Biochemist: What surface does the binder cover on this transcription factor from Candidatus Methanomassiliicoccus intestinalis? Here are the sequences.

Target: MIKYKVAQLCQQDALSIIPIEKIAVDMEKTTEHLIKNGFLTENQTVMVTASKDKVIVSIYKNGRILVSGTTSKEAAEKIGREIYEIQEQKDACTSK

Starting binder, a 63-residue minibinder: SIREIIKDALRGYIRFLKRNGVNPRNYFRDFVEGIVEQYKDDLSEGEIRELVRDLRRILDELA

Structure prediction before any mutation:
Amino acid sequence: MIKYKVAQLCQQDALSIIPIEKIAVDMEKTTEHLIKNGFLTENQTVMVTASKDKVIVSIYKNGRILVSGTTSKEAAEKIGREIYEIQEQKDACTSK
Amino acid sequence: SIREIIKDALRGYIRFLKRNGVNPRNYFRDFVEGIVEQYKDDLSEGEIRELVRDLRRILDELA
């Protein structure tokens, strides 16, 4: 499980989720996952931006994530954990 | 170049933020922190300062 810390942006309803240990985000898998979950998603090469309803998410290659527009800090953290779970999975797509 | 890729990403990010009804100026510091942390081993301090200056100019122009 990827360990992380959180920091609320000053005077904003936005939560930064910051990995304790360096990680490398699979930008293609992350983009595909967000699209499948109904997010309007753009891959900007160095970051992925996604929106759904009032929720916006920004994901950097190093694992930093910004989430805003959720109803609680817990809901924002859940989104971050779901994105980190993508990175922990070994993809079977390398076969065949 | 990576500097031009980063500048284009900020332009796209600003458009994304504005479409979603938020003020891009409130997200700029977080963007710079994420980018600097991601590339601090690939760029000199001088290159980072020049990049941040270019990013600030883009923010002032488009936000």
């Amino acid at each position: 499980m990827i360990k992380y810390k959180v920091a609320q942006l000053c005077q904003q309803d936005a939560l930064s989720i910051i990995p304790i240990e360096k990680i490398a985000v699979d930008m293609e898998k992350t983009t595909e996952h967000l699209i499948k979950n109904g997010f309007l998603t753009e891959n900007q090469t160095v970051m992925v931006t996604a929106s759904k309803d009032k929720v916006i998410v920004s994901i950097y290659k190093n694992g930093r994530i910004l989430v805003s527009g959720t109803t609680s800090k817990e809901a924002a953290e859940k989104i971050g954990r779901e994105i980190y779970e993508i990175q922990e999975q070994k993809d079977a797509c390398t076969s065949k | 170049s990576i500097r031009e890729i980063i500048k284009d990403a900020l332009r796209g990010y600003i458009r994304f933020l504005k479409r979603n009804g938020v003020n891009p100026r409130n997200y700029f510091r977080d963007f710079v922190e994420g980018i600097v942390e991601q590339y601090k081993d690939d760029l000199s301090e001088g290159e980072i300062r020049e990049l941040v200056r270019d990013l600030r100019r883009i923010l002032d122009e488009l936000a």

Structural biologist: Two binder helices lie across the target's strands and adjoining loops. The target offers nonpolar and aromatic side chains such as M47, I56, Y60 and L66, along with charged E42 and R64. All structures and outcomes here are computed, with binding judged from predicted complexes rather than measured.

Biochemist: Each round mutates the parent sequence, the best binder so far. What happens with A9V in helix 1, where alanine grazes the target's Q44 and V46?

Structural biologist: It ranks about the same, so the parent stays. Valine reaches the target's V46 and M47, but the binder's I5 and I35 lose contacts, perhaps cancelling the gain.

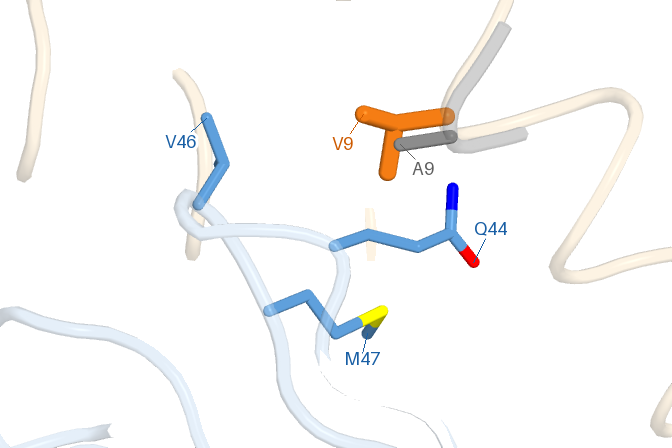
A9V beside target Q44, V46 and M47, with the old side chain gray, the new one orange and target residues blue. Throughout, dashed lines are the polar contacts of just the one model drawn; some don't hold up in repeat predictions, and the text doesn't count them.

Biochemist: What about F31L in helix 2? The ring rests against the target's M47 and Y60.

Structural biologist: That is predicted to diminish binding sharply. Leucine hardly reaches either, and the binder's I35 loses target V46 and Y60. A smaller, branched side chain probably cannot fill the ring's space.

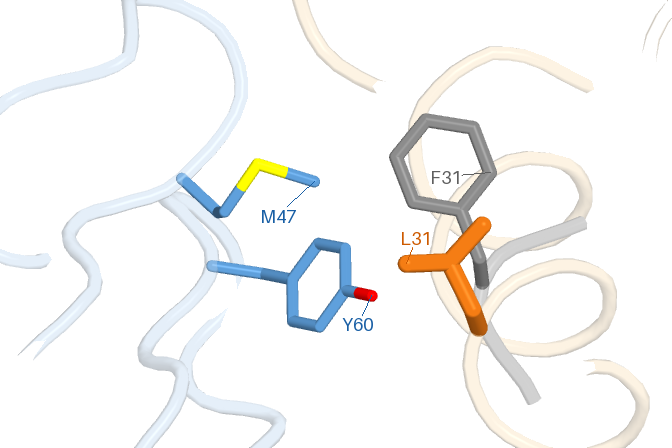
F31L with target M47 and Y60.

Biochemist: Take F16H/F31H. Besides that same ring, it replaces F16 in helix 1, which covers the target's T49, A50, S51 and I56.

Structural biologist: The pair ranks far lower. H16 touches only target L40 and T49, while H31 keeps M47 and Y60 and hydrogen-bonds to the latter. Burying polar rings may be costly, though neither mutation can be singled out.

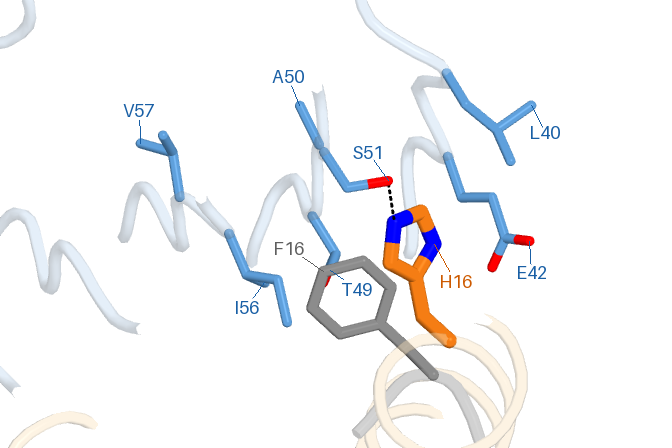
F16H with target L40, T49, A50, S51 and I56.

Biochemist: And G12E/Y13I in helix 1? G12 skims the target's Q44; Y13 lies against its M47, T49 and S58, hydrogen-bonding to the serine.

Structural biologist: Predicted binding is greatly diminished. Isoleucine keeps target M47 and T49 but loses S58, and the new glutamate sits near the target's E42. Charge repulsion and the missing hydrogen bond could both contribute.

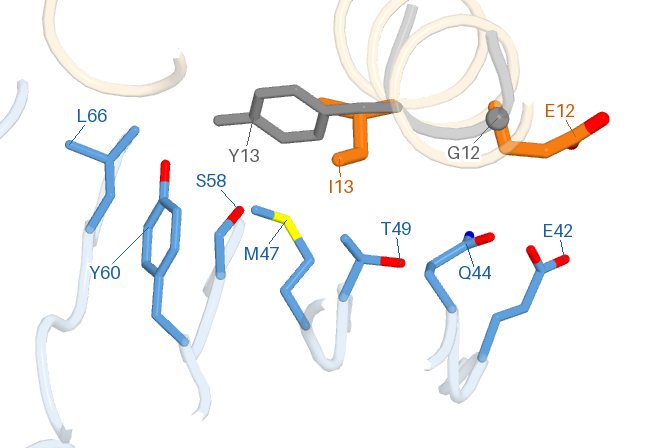
G12E/Y13I with target E42, Q44, M47, T49 and S58.

Biochemist: How does I5M/Y27K fare? I5 in helix 1 touches the target's T45, and Y27 in helix 2 its L66.

Structural biologist: It ranks lower. Methionine only brushes target T45 and V46, and lysine trades the L66 contact for a hydrogen bond to target S68. That bond may not repay the lost nonpolar packing.

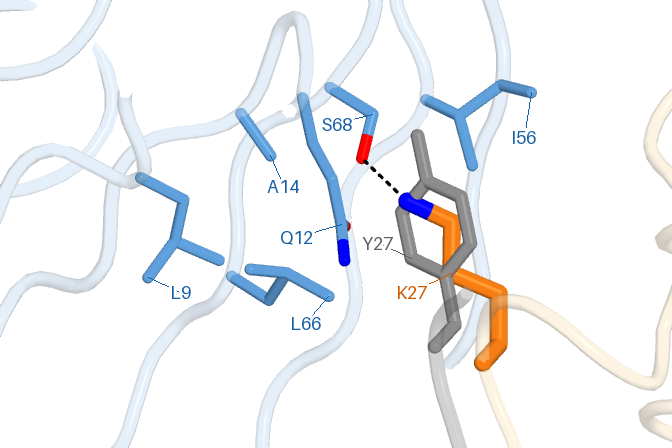
Y27K with target L66 and S68.

Biochemist: What does I6Y do, at a helix 1 position in slight contact with the target's V46?

Structural biologist: It is predicted to diminish binding. Tyrosine meets V46 more fully, but the binder's I35 loses target V46 and Y60, and its Q38 loses a hydrogen bond to the target's N62 backbone. The bulky ring may displace helix 2.

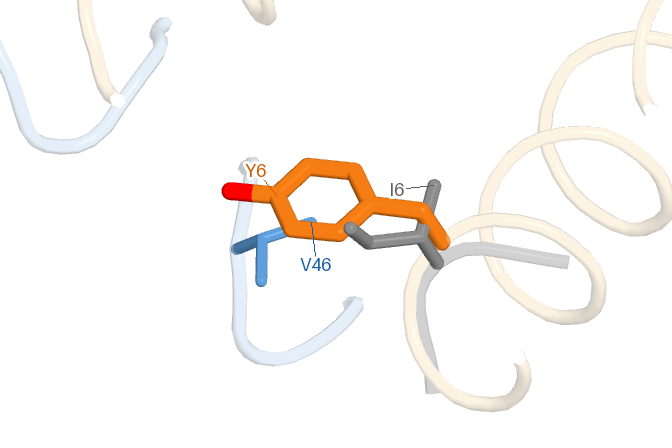
I6Y beside target V46.

Biochemist: Consider N20Q/V22A. N20 in helix 1 leans on the target's I56, which V22 in the following loop just grazes.

Structural biologist: This ranks higher and becomes the parent sequence. Glutamine retains I56 and adds a hydrogen bond to target S51, plausibly through its longer reach; alanine stays marginal. The binder's L17 gains I56, while its F16 exchanges I56 for target L40 and E42. The credit belongs to the pair.

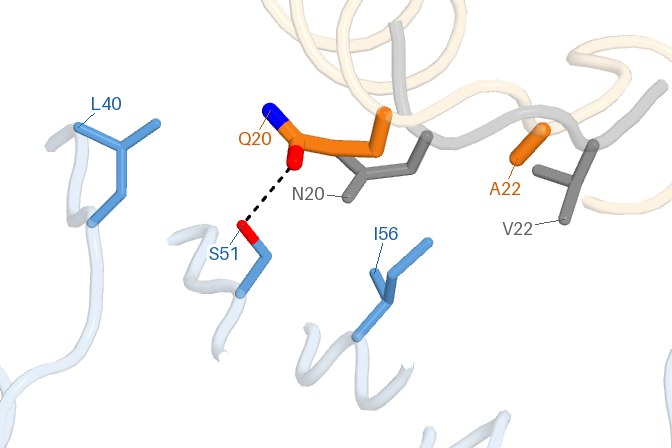
N20Q/V22A with target L40, S51 and I56.

Biochemist: Now A22I/D30I. A22 is at the edge of target I56. D30, in helix 2, touches target L9 and L66, hydrogen-bonds to S16 and forms a salt bridge with R64.

Structural biologist: The design ranks much lower. I30 keeps the leucines but neither polar interaction. I22 settles against I56 as the binder's L17 loses it, so crowding may add to the cost of leaving R64 without that partner.

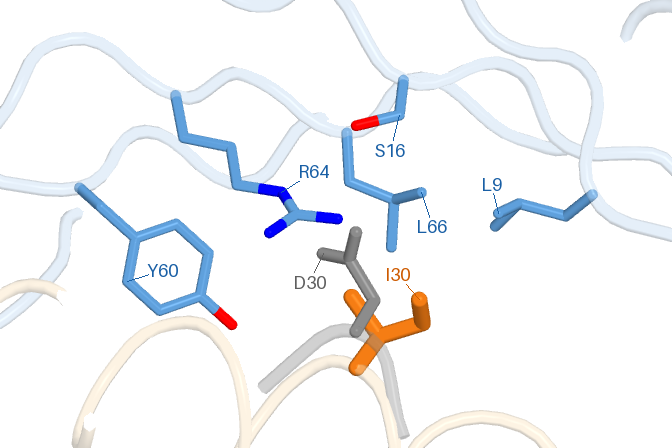
D30I with target L9, S16, R64 and L66.

Biochemist: What of N23H/E33F? N23, in the loop, has no consistent target partner, while E33 in helix 2 pairs with the target's R64.

Structural biologist: Predicted binding is essentially unchanged, and the parent stays. Histidine finds no regular partner either, and phenylalanine scarcely meets R64. That salt bridge seems dispensable, perhaps because the binder's D30 still pairs with the arginine.

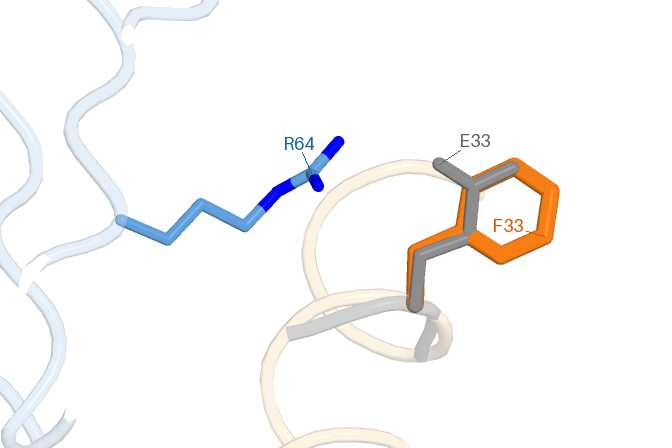
E33F beside target R64.

Biochemist: Suppose I5M/F31L come together. I5 contacts the target's T45; F31 contacts its M47 and Y60, with a backbone hydrogen bond to Y60.

Structural biologist: They are predicted to diminish binding substantially. Methionine touches target T45 and V46, but leucine keeps only M47, and the binder's I35 again loses its partners. Given its earlier result, F31L is the likelier cause.

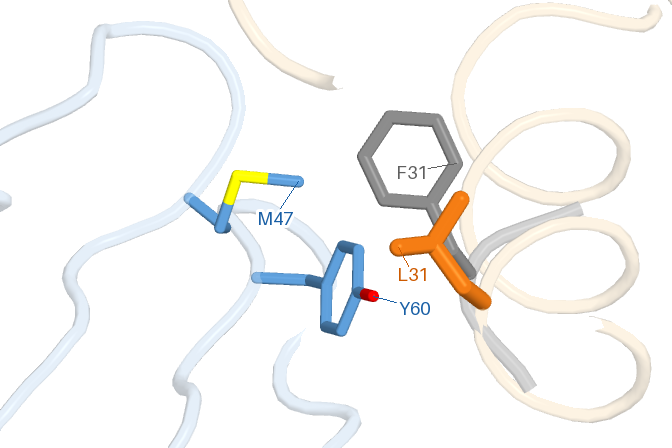
F31L with target M47 and Y60.

Biochemist: How about Y13S/D30V? Y13 spans the target's M47, T49 and S58, and D30 engages its L9, S16, R64 and L66.

Structural biologist: That ranks far below the parent. The binder's serine touches M47 and hydrogen-bonds to T49 but misses S58, while valine keeps just the leucines. Losing a large ring and polar partners together probably explains it, in unknown proportions.

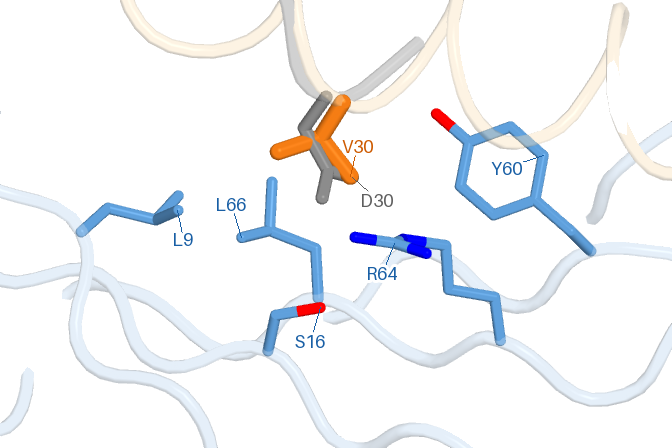
D30V with target L9, S16, R64 and L66.

Biochemist: And F31L alone in the current parent, where the ring still meets the target's M47 and Y60?

Structural biologist: It ranks far lower here too. Leucine retains only a glancing contact with Y60, and the binder's I35 loses target V46 and Y60. The ring appears to support its neighbor's packing as well as its own.

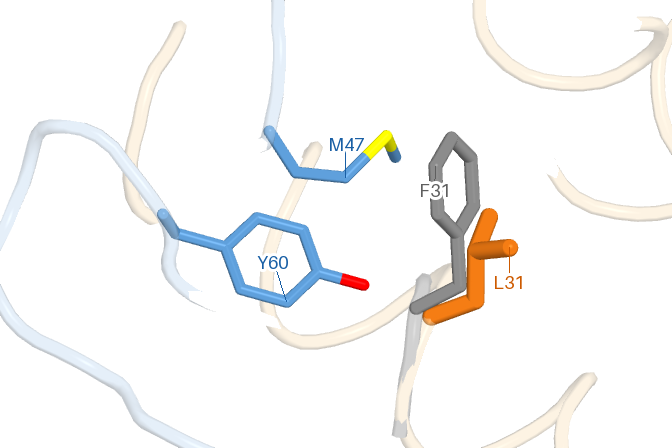
F31L beside target M47 and Y60.

Biochemist: What happens with F16I? F16 now spreads over the target's L40, E42, T49, A50 and S51.

Structural biologist: The mutation is predicted to diminish binding. Isoleucine reaches only E42 and T49, and the binder's Y13 loses its hydrogen bond to target S58. Being hydrophobic seems insufficient; this patch probably suits a broad, flat ring.

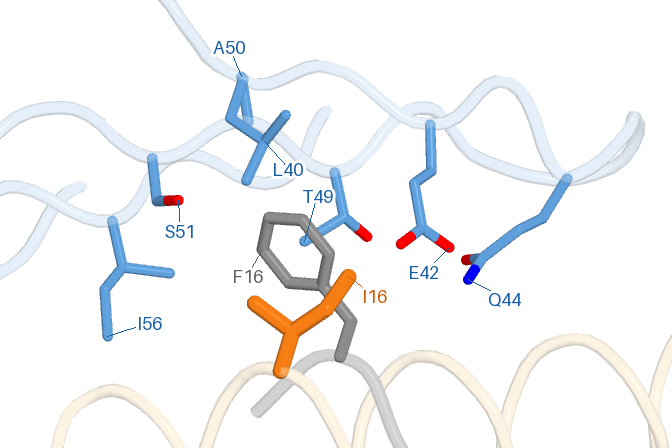
F16I with target L40, E42, T49, A50 and S51.

Biochemist: Then I6A, where isoleucine makes that light contact with the target's V46?

Structural biologist: It ranks lower. Alanine has no lasting target contact, and the binder's I5 loses target T45. Since tyrosine also ranked lower, isoleucine may be the size that keeps the helices seated, though its own target contact explains little.

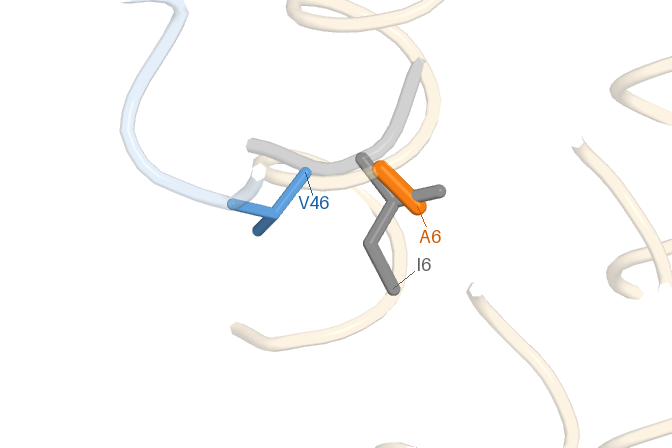
I6A beside target V46.

Biochemist: What about G34V in helix 2? The glycine lies just within reach of the target's Y60, N62 and R64.

Structural biologist: It is predicted to boost binding and is carried forward. Valine nestles against Y60 and R64, although the binder's D30 loses target L66. It probably fills a gap left by glycine's lack of a side chain.

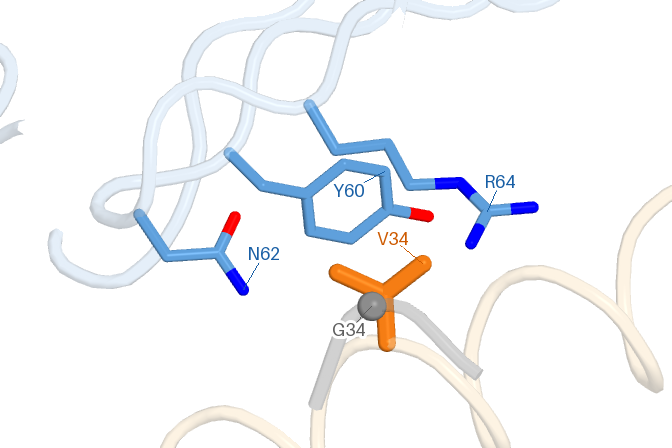
G34V with target Y60, N62 and R64.

Biochemist: Take A9T/Y13W. A9 now rests on the target's Q44, and Y13 still meets M47, T49 and S58.

Structural biologist: Together they rank lower. Threonine hydrogen-bonds to the Q44 backbone and touches target V46 and M47; tryptophan keeps M47, T49 and a hydrogen bond to S58. However, the binder's I35 loses its contacts and its Y27 loses a hydrogen bond to target S68. Extra bulk on helix 1 may unsettle helix 2.

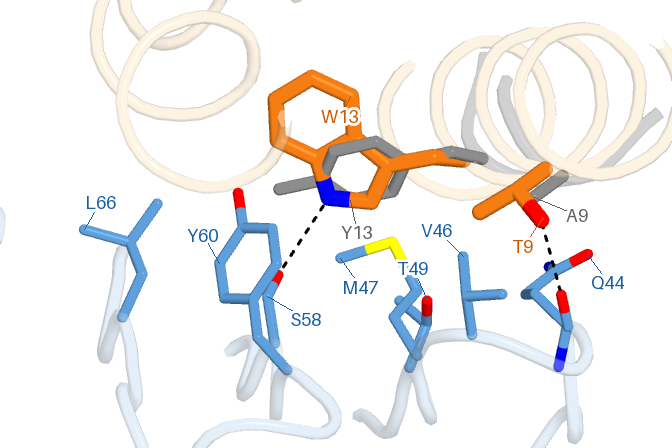
A9T/Y13W with target Q44, V46, M47, T49 and S58.

Biochemist: What does D30H/Q38M do in helix 2? D30 pairs with the target's R64, while Q38 touches its K61 and N62 and hydrogen-bonds to their backbone.

Structural biologist: The pair is predicted to boost binding, making it the new parent sequence. Histidine contacts target L9, Y60 and L66, and methionine lies along Y60, K61 and N62. The binder's I35 loses its contacts, but its E37 now forms a salt bridge with R64. Fresh packing around Y60, with R64 still paired, may outweigh the losses; neither mutation is isolated.

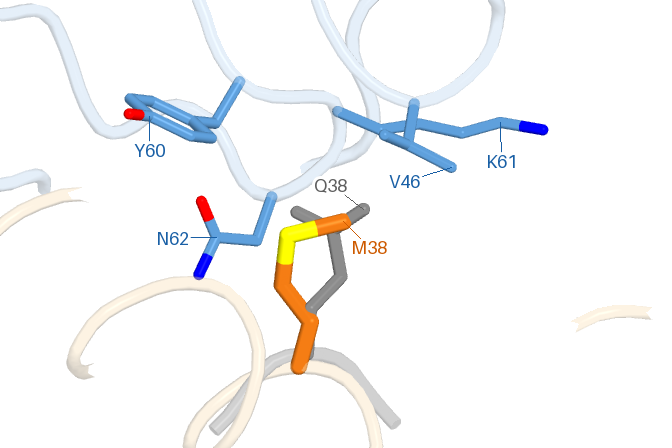
Q38M with target Y60, K61 and N62.

Biochemist: How does E37Q fare? That helix 2 glutamate hydrogen-bonds to the target's N62 besides pairing with R64.

Structural biologist: Its rank is about level, so the parent stays. Glutamine hydrogen-bonds to R64, suggesting that a neutral polar partner can serve here.

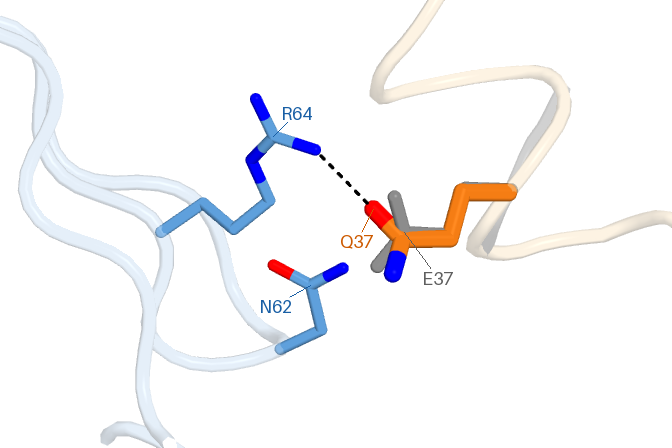
E37Q with target N62 and R64.

Biochemist: Which design is best overall?

Structural biologist: The one carrying N20Q/V22A/D30H/G34V/Q38M. It ranks far higher than the start, with a confidently predicted interface.

Its sequence is: SIREIIKDALRGYIRFLKRQGANPRNYFRHFVEVIVEMYKDDLSEGEIRELVRDLRRILDELA

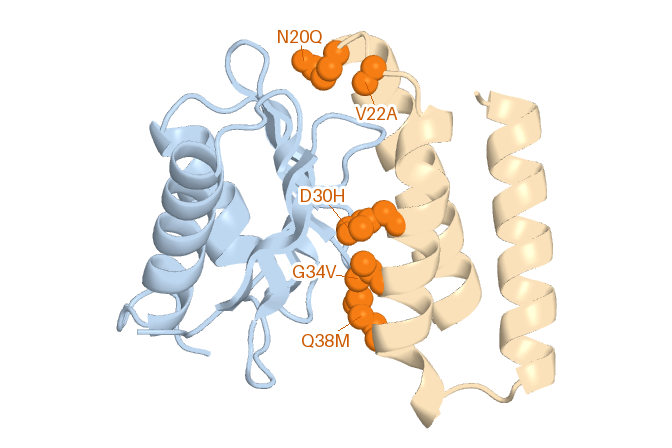
The whole final complex, with the target pale blue, the binder pale orange and side chains that differ from the start as orange spheres.

Biochemist: So what does this target want from a binder?

Structural biologist: The predictions favor an aromatic core: binder F31 against target M47 and Y60, and F16 over the patch from L40 to S51. Binder Y13, hydrogen-bonded to target S58, and Y27, against L66 and S68, also look worth keeping, although they change only alongside other mutations.

Around the target's Y60, they favor added packing from valine at binder position 34 and the H30/M38 pair. Near target S51 and I56, they favor a long polar side chain at binder position 20 together with a small one at 22. The target's R64 appears to want a polar partner, which either glutamate or glutamine can supply from binder position 37.

They disfavor aliphatic replacements for F16 or F31, and either tyrosine or alanine in place of I6. On the weaker evidence of paired mutations, also avoid an acidic residue at binder position 12, near target E42, and isoleucine or valine at 30.